The target is primosomal replication protein N from Candidatus Kinetoplastibacterium.

Target sequence: MNNLEIDVTFIENKGLRYTKTGIPVLEMLLENYSKVMESGLEREVRFQILSVAIGYITDILINMPIGCKFSAKGFIAPAYRGSALLKFHLQEIYNT

Starting nanobody, numbered sequentially along the chain: DVQLVESGGGLVQPGGSLRLSCAASGRTSLGDAMGWFRQAPGKEREFVVAISWTGKIYDAVSLEGRFTISRDNAKNTVYLQINSLRPEDTAVYYCASIPAEGLPGRISAEDADYWGQGTLVTVSS

Co-folded model of the target and the binder:
Amino acid sequence: MNNLEIDVTFIENKGLRYTKTGIPVLEMLLENYSKVMESGLEREVRFQILSVAIGYITDILINMPIGCKFSAKGFIAPAYRGSALLKFHLQEIYNT
Amino acid sequence: DVQLVESGGGLVQPGGSLRLSCAASGRTSLGDAMGWFRQAPGKEREFVVAISWTGKIYDAVSLEGRFTISRDNAKNTVYLQINSLRPEDTAVYYCASIPAEGLPGRISAEDADYWGQGTLVTVSS
Repeated sequence: MNNLEIDVTFIENKGLRYTKTGIPVLEMLLENYSKVMESGLEREVRFQILSVAIGYITDILINMPIGCKFSAKGFIAPAYRGSALLKFHLQEIYNT
Repeated sequence: DVQLVESGGGLVQPGGSLRLSCAASGRTSLGDAMGWFRQAPGKEREFVVAISWTGKIYDAVSLEGRFTISRDNAKNTVYLQINSLRPEDTAVYYCASIPAEGLPGRISAEDADYWGQGTLVTVSS
């Protein structure tokens, strides 16, 4: 199971590109800020994550204002084969 | 999970106008367009118009510009302004949430993720 759901802020549109078969790919930077319980203690968590979306969802995201907040579902994968650097592969977005 | 609530229906004279509203509650997909179908007595439910989260409009060709859709994303609400009402516009108007992937292909009631209860618009003769 490789499913991630996080609330995010849209920080940066890093550009739209296309695969050889014409499928749109949008790269972006997203930020999570949340409070989580860990061993009974509340912890503030903030991180930015390189993210990518493909296909129809890119039509929604390409015009997303910087600073817009939404909930995102997807999965985590290496940025390139064998890398410890991860990207979030965004598949679905929801209002918050 | 997601609820759609229509309002603004009623009785109007030919040539009049109405503004319908549809408020969505719950966790709505931003990949859905929101819009309207209508069902006249004895007829199939037919697509009228929809608007995506980003404001892209999908309308039925035969509406002749009399139907104007807009949305307020902060209120998660869409509005349908119906002008120059005709007796043939008499129908129950249903709000729907529809995956926008594949639009503007043929839009069918079977594609909708969620439905409202409907609001009756009656145009007197």

All structures and binding changes here come from a computational model's assessment of predicted interfaces, and none is measured.

## Mutant 1: S29F/L30S

In the binder's CDR1, S29 rests against target Y94, while L30 lies along target I93, Y94 and N95 and forms a backbone hydrogen bond with I93. Predicted binding is greatly reduced, and the model cannot place the mutant reliably. Serine may give up important hydrophobic packing, although the bulky F29 could also be responsible.

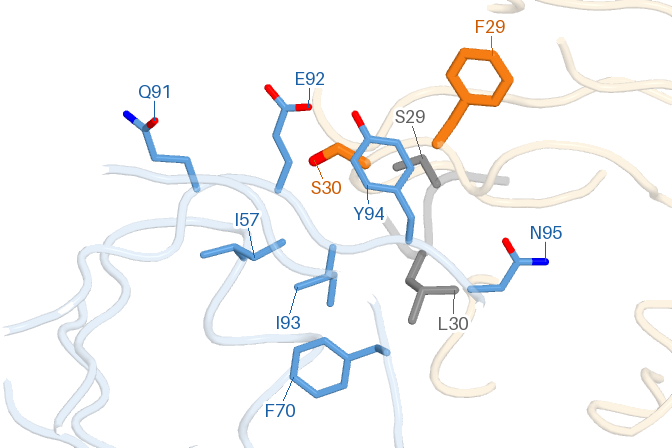
S29F/L30S overlaid on the earlier pose near target I93, Y94 and N95, with old side chains gray, new ones orange and target residues blue. These views use one predicted model apiece and draw its polar contacts as dashes; some don't hold up in repeat predictions, and the text doesn't count them.

## Mutant 2: L30D/Y58L

Aspartate replaces the leucine beside target I93, and leucine replaces Y58 in CDR2, which only grazes target Y56. The pair is expected to reduce affinity sharply. No dependable binding mode emerges, plausibly because burying a carboxylate against nonpolar groups is costly.

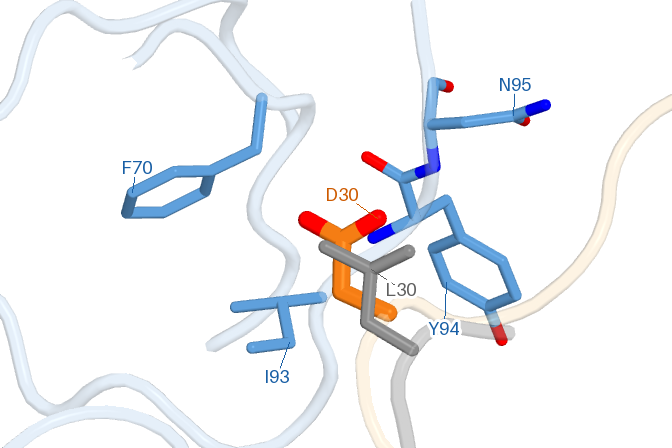
L30D superimposed on the earlier pose, with target F70, I93, Y94 and N95.

## Mutant 3: S29D/L30P

These edits again replace the binder residues covering target I93 to N95. Predicted binding falls steeply, with no trustworthy structure. Proline lacks an amide hydrogen and restricts the backbone, so it may disrupt the pairing with I93, but its effect cannot be separated from that of D29.

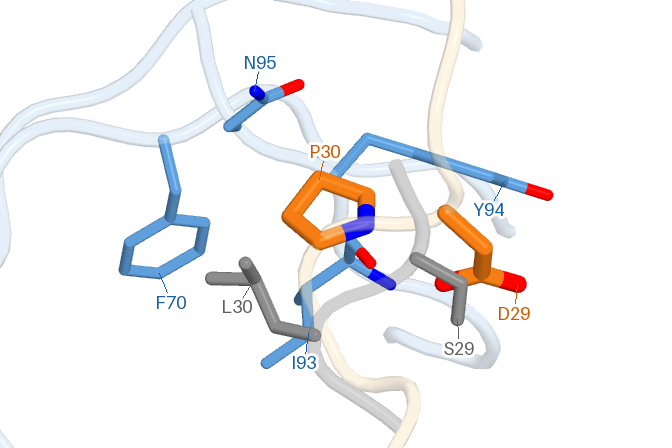
S29D/L30P overlaid on the earlier pose beside target I93, Y94 and N95.

## Mutant 4: T28L/S29L/L30V

Binder T28 hydrogen-bonds to target N95 through both backbone and side chain, next to the packing from S29 and L30. Making all three aliphatic is expected to reduce affinity greatly. The pose becomes uncertain, which suggests that hydrophobicity alone is insufficient here. The shorter, beta-branched valine may not reach where leucine does.

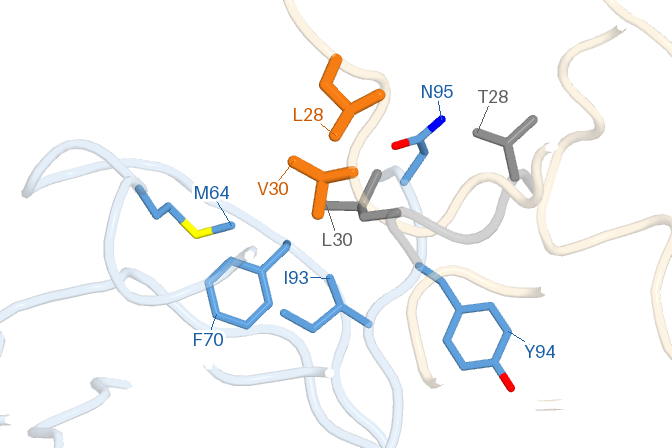
T28L and L30V with target F70, I93, Y94 and N95.

## Mutant 5: R27Q/S29K/L30G

Alongside the two packing positions, this mutant changes binder R27, which forms a salt bridge with target E5, leans on Y94 and sits near the like-charged K73. Predicted binding is much reduced, and no reliable complex results. Glutamine cannot form the salt bridge and glycine has no side chain to pack, so either loss could contribute.

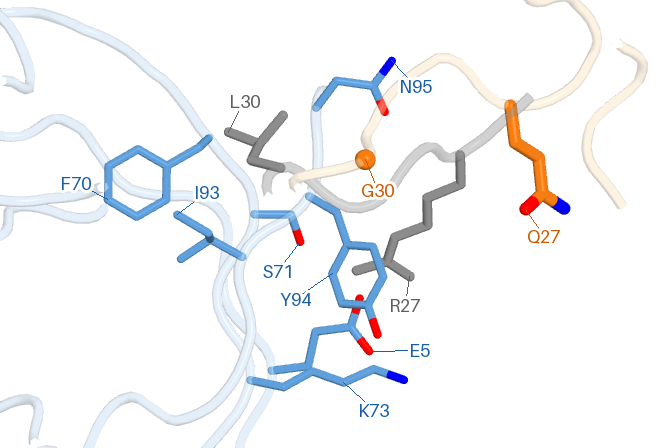
R27Q and L30G placed on the earlier pose, with target E5, K73, I93 and Y94.

## Mutant 6: T28I

This single edit removes the binder hydroxyl that bonds to target N95. Predicted binding is essentially unchanged, so the starting sequence remains the working design. I28 keeps the backbone hydrogen bonds and packs against N95, apparently an even trade for the polar contact.

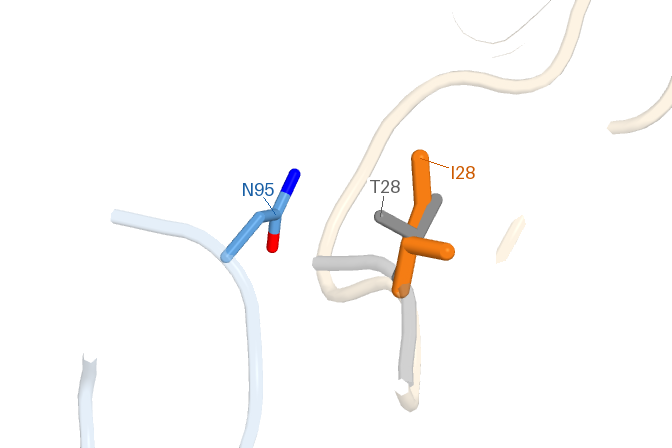
T28I beside target N95.

## Mutant 7: G26P/R27T/T28I

T28I now comes with edits to binder G26, which brushes target N95, and R27, the partner of target E5. A large loss of affinity is predicted, and the binder's placement is unclear. Since T28I is tolerated alone, suspicion falls on the missing salt bridge or on proline constraining the loop.

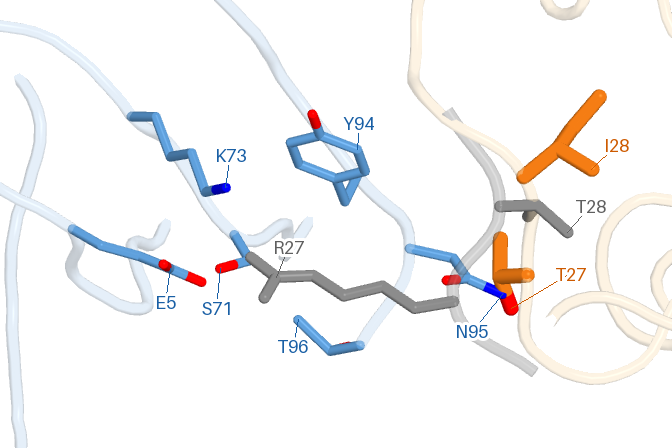
R27T and T28I overlaid on the earlier pose near target E5, K73, Y94 and N95.

## Mutant 8: T28I/S29N

Here T28I, facing target N95, is paired with asparagine in place of the serine on target Y94. The combination is expected to enhance affinity and becomes the working design. I28 packs on N95 with its backbone bonds intact, and N29 stays on Y94. Elsewhere, binder W53 gains contact with target I60, while L30 loses its packing on N95. Because T28I alone is neutral, S29N probably supplies the gain, at least alongside I28, though its own contacts do not show why.

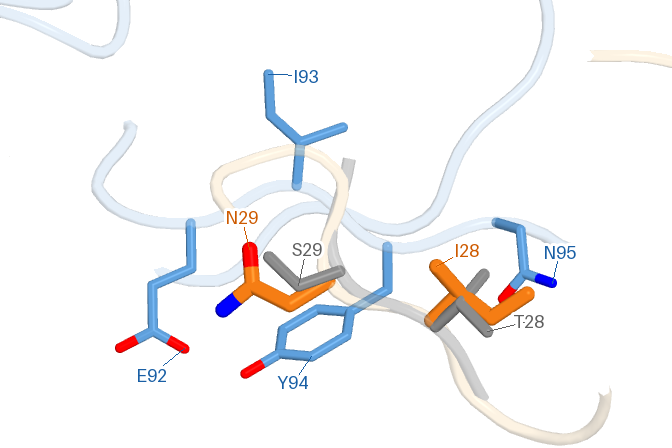
T28I/S29N with target E92, I93, Y94 and N95.

## Mutant 9: R27Y/E101G

Binder R27 pairs with target E5, and E101 in CDR3 lies against target Y56. Predicted binding drops far below that of the working design, without a credible pose. Tyrosine cannot replace arginine's charge and glycine offers Y56 little surface, so both edits are plausible causes.

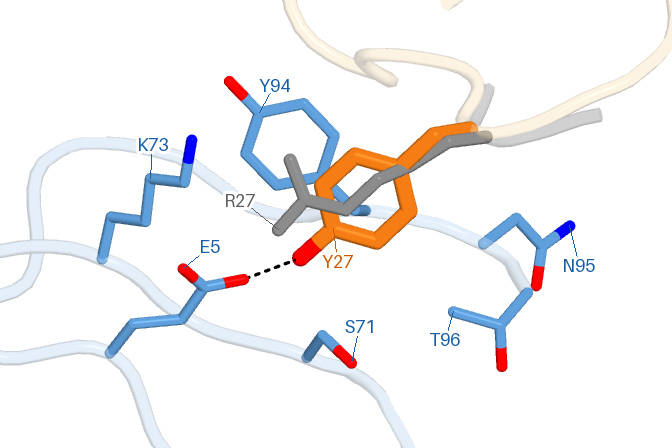
R27Y near target E5, K73 and Y94.

## Mutant 10: I28L/G31A

In CDR1, I28 packs on target N95, while G31 only skims target Y56, I60 and I93. Expected affinity stays about level, and neither edit is kept. L28 makes the same contacts as isoleucine, and A31 remains marginal. Binder L30 regains N95, W53 shifts from target I60 to C68, and T54 loses I60, changes that may roughly cancel.

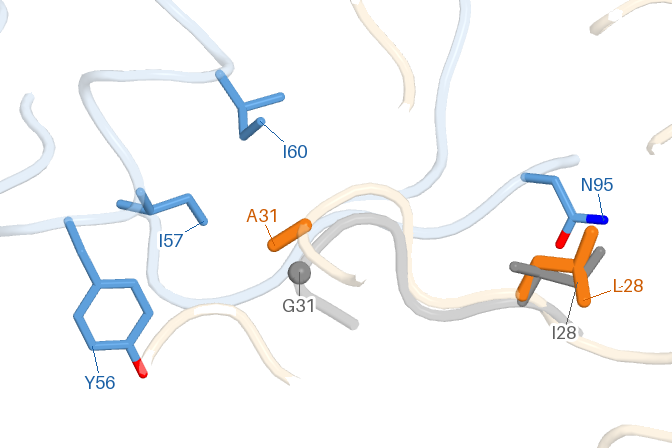
I28L/G31A with target Y56, I57, I60 and N95.

## Mutant 11: T54V/A100I/P104F

T54 in CDR2 touches target I60. In CDR3, A100 touches target Y56 and P104 has no lasting contact. Predicted binding is improved, and all three edits enter the working design.

V54 now packs on target I60 and N63, I100 spans Y56 and I60, and F104 reaches Y56. Binder W53 moves from I60 to C68, and L30 recovers N95. The more hydrophobic side chains probably cover this helical face of the target better, though no single edit can take the credit.

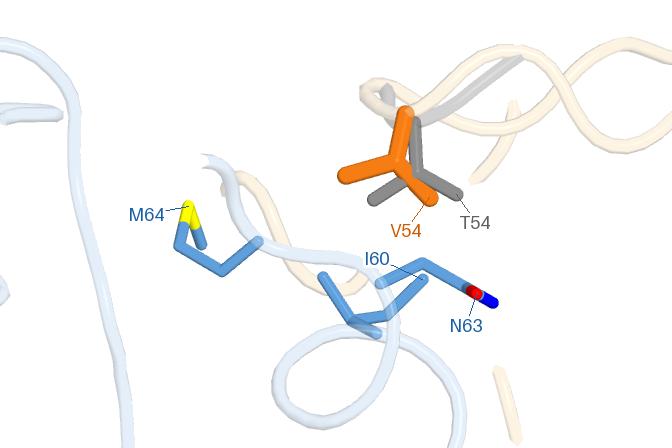
T54V with target I60, N63 and M64, the old binder overlaid on the new pose.

## Mutant 12: I28Y/N29Y/L30Q

These three CDR1 residues run along target I93 to N95, with backbone bonds from I28 and L30. The edits are expected to reduce affinity severely, and the model finds no convincing arrangement. Adjacent tyrosines may crowd the target strand, while glutamine puts a polar amide where leucine packed.

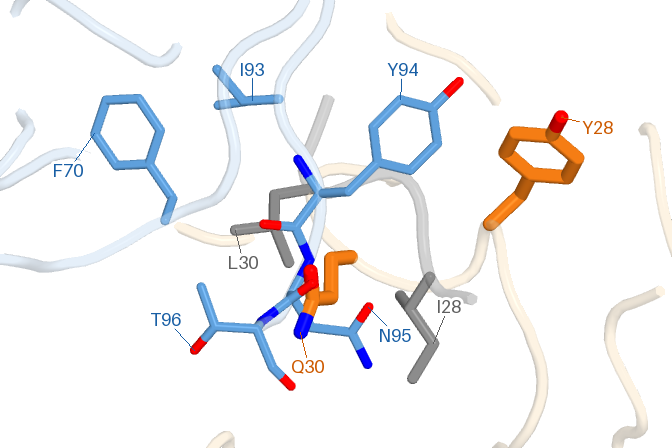
I28Y and L30Q superimposed on the earlier pose near target I93, Y94 and N95.

## Mutant 13: W53F

W53 in CDR2 sits against target M64 and C68. With phenylalanine there, predicted binding is improved, and the edit is carried forward. F53 touches the same residues, so the contacts alone do not explain the gain. The smaller ring, which lacks tryptophan's polar NH, may fit these sulfur-containing side chains more comfortably.

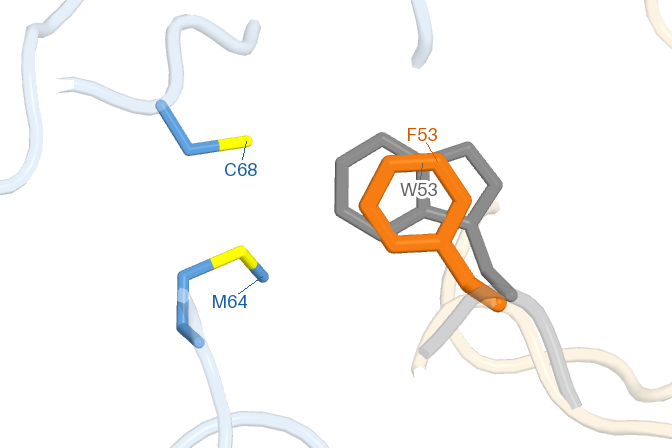
W53F against target M64 and C68.

## Mutant 14: D32N/R106P/E110S

D32 in CDR1 and R106 and E110 in CDR3 make no persistent contact with the target. Replacing them is expected to enhance affinity, and the working design takes all three edits. The new residues make no steady contact either. Altered charge or loop shape could matter, but the interface offers no direct explanation.

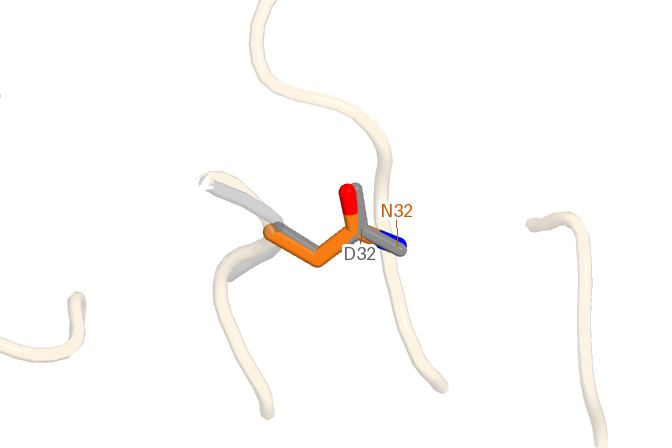
D32N, with no target residue near enough to draw.

## Mutant 15: G26Y/I28M

In the working design, binder G26 and I28 both hydrogen-bond to target N95 through their backbones, and I28 also packs on it. Predicted binding is strongly reduced. Y26 loses steady contact with the target, while M28 keeps its backbone bonds but no longer packs. A looser hold on N95 is the likely cause, perhaps because position 26 needs a backbone shape that suits glycine.

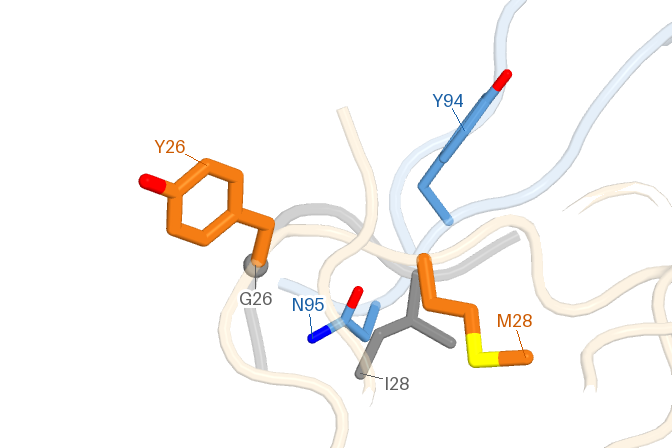
G26Y/I28M beside target Y94 and N95.

## Mutant 16: L30S/F53Y/I100L

Binder L30 covers target I93 to N95, F53 touches M64 and C68, and I100 touches Y56 and I60. The model predicts a large drop in affinity.

S30 keeps the backbone bond and contact with I93 and Y94, but trades packing on N95 for a hydrogen bond to its backbone. Y53 loses C68, while L100 adds target I57. The added polarity at 30 and 53 may cost more than the new contacts return, although the edits are not tested separately.

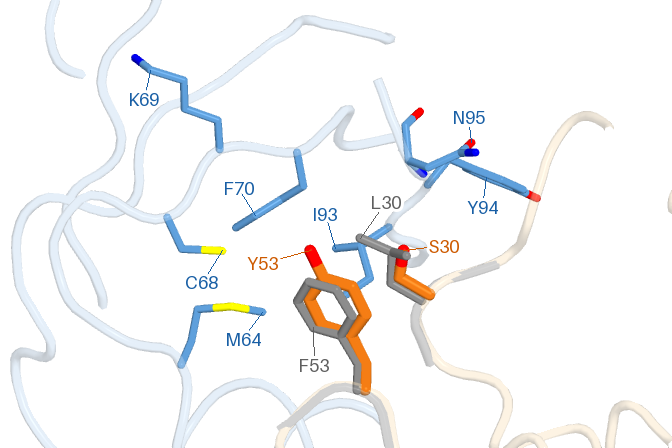
L30S and F53Y with target M64, C68, I93, Y94 and N95.

## Mutant 17: I28D/L30Y/K56R

Binder I28 and L30 hold target I93 to N95, and K56 in CDR2 forms a salt bridge with target D59. Predicted binding is far weaker, leaving no pose reliable enough to interpret. Arginine preserves the positive charge, so the likelier problems are an acid at 28 or an oversized ring at 30.

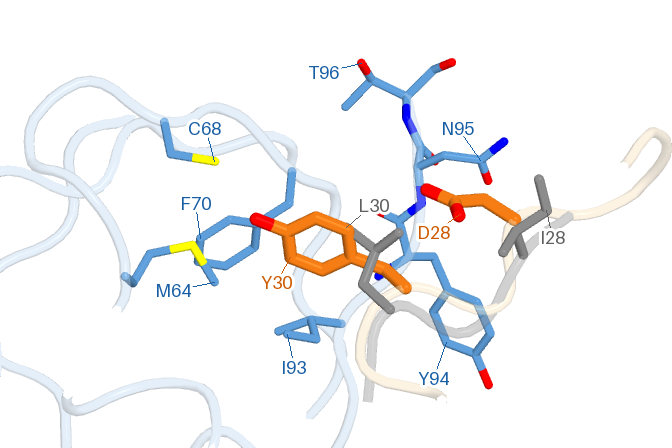
I28D and L30Y placed on the earlier pose near target F70, I93, Y94 and N95.

## Mutant 18: G26A/L30F/G31A

In CDR1, G26 bonds to target N95, L30 packs along I93 to N95, and G31 lightly touches I57, I60 and I93. Enlarging all three is expected to reduce affinity greatly, and the binding mode is uncertain. G31A was tolerated alongside I28L, which points toward strain at 26 or a poor fit for phenylalanine at 30.

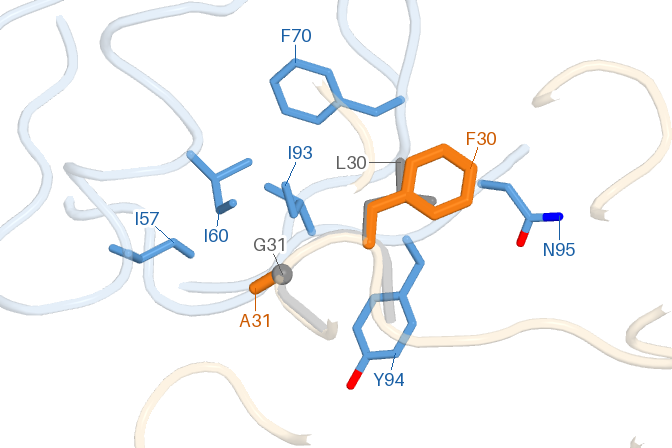
L30F and G31A with target I57, I60, F70 and I93.

## What the predictions favor

The best design is mutant 14, which carries T28I/S29N/D32N/W53F/T54V/A100I/P104F/R106P/E110S. Its predicted binding is far better than that of the starting nanobody, and its interface is modelled with confidence.

Final sequence: DVQLVESGGGLVQPGGSLRLSCAASGRINLGNAMGWFRQAPGKEREFVVAISFVGKIYDAVSLEGRFTISRDNAKNTVYLQINSLRPEDTAVYYCASIPIEGLFGPISASDADYWGQGTLVTVSS

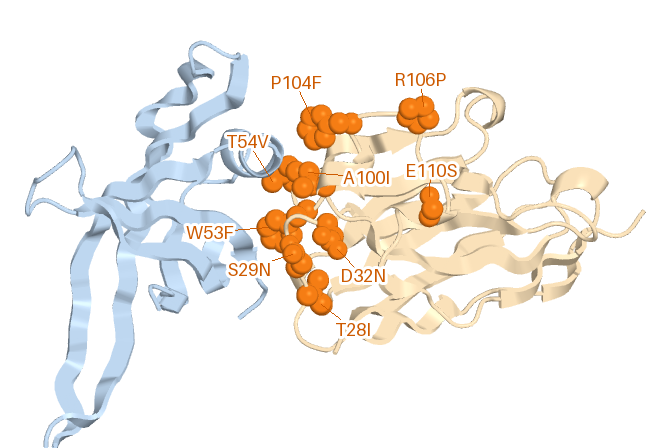
The final complex, with the target pale blue, the binder pale orange and side chains that differ from the start as orange spheres.

The predictions favor a CDR1 that pairs its backbone with target I93 and N95, keeping glycine at 26, arginine at 27 for target E5, and leucine at 30. Position 28 accommodates threonine, isoleucine or leucine, and asparagine at 29 is favored alongside I28.

Around the target's helical face, they favor nonpolar side chains on the binder: F53 against M64 and C68, and, as a group, V54, I100 and F104 over Y56, I60 and N63. Binder K56 supplies a positive charge for target D59, and E101 rests on Y56. Away from the interface, N32, P106 and S110 are favored together for reasons that remain unclear.

The main thing to avoid is disturbing binder G26, R27 or L30. Every mutant that changes one of them has much weaker predicted binding, although each also carries other edits. At position 30 that includes polar, charged, smaller and aromatic replacements, which suggests that this target prefers leucine's shape as well as its hydrophobicity.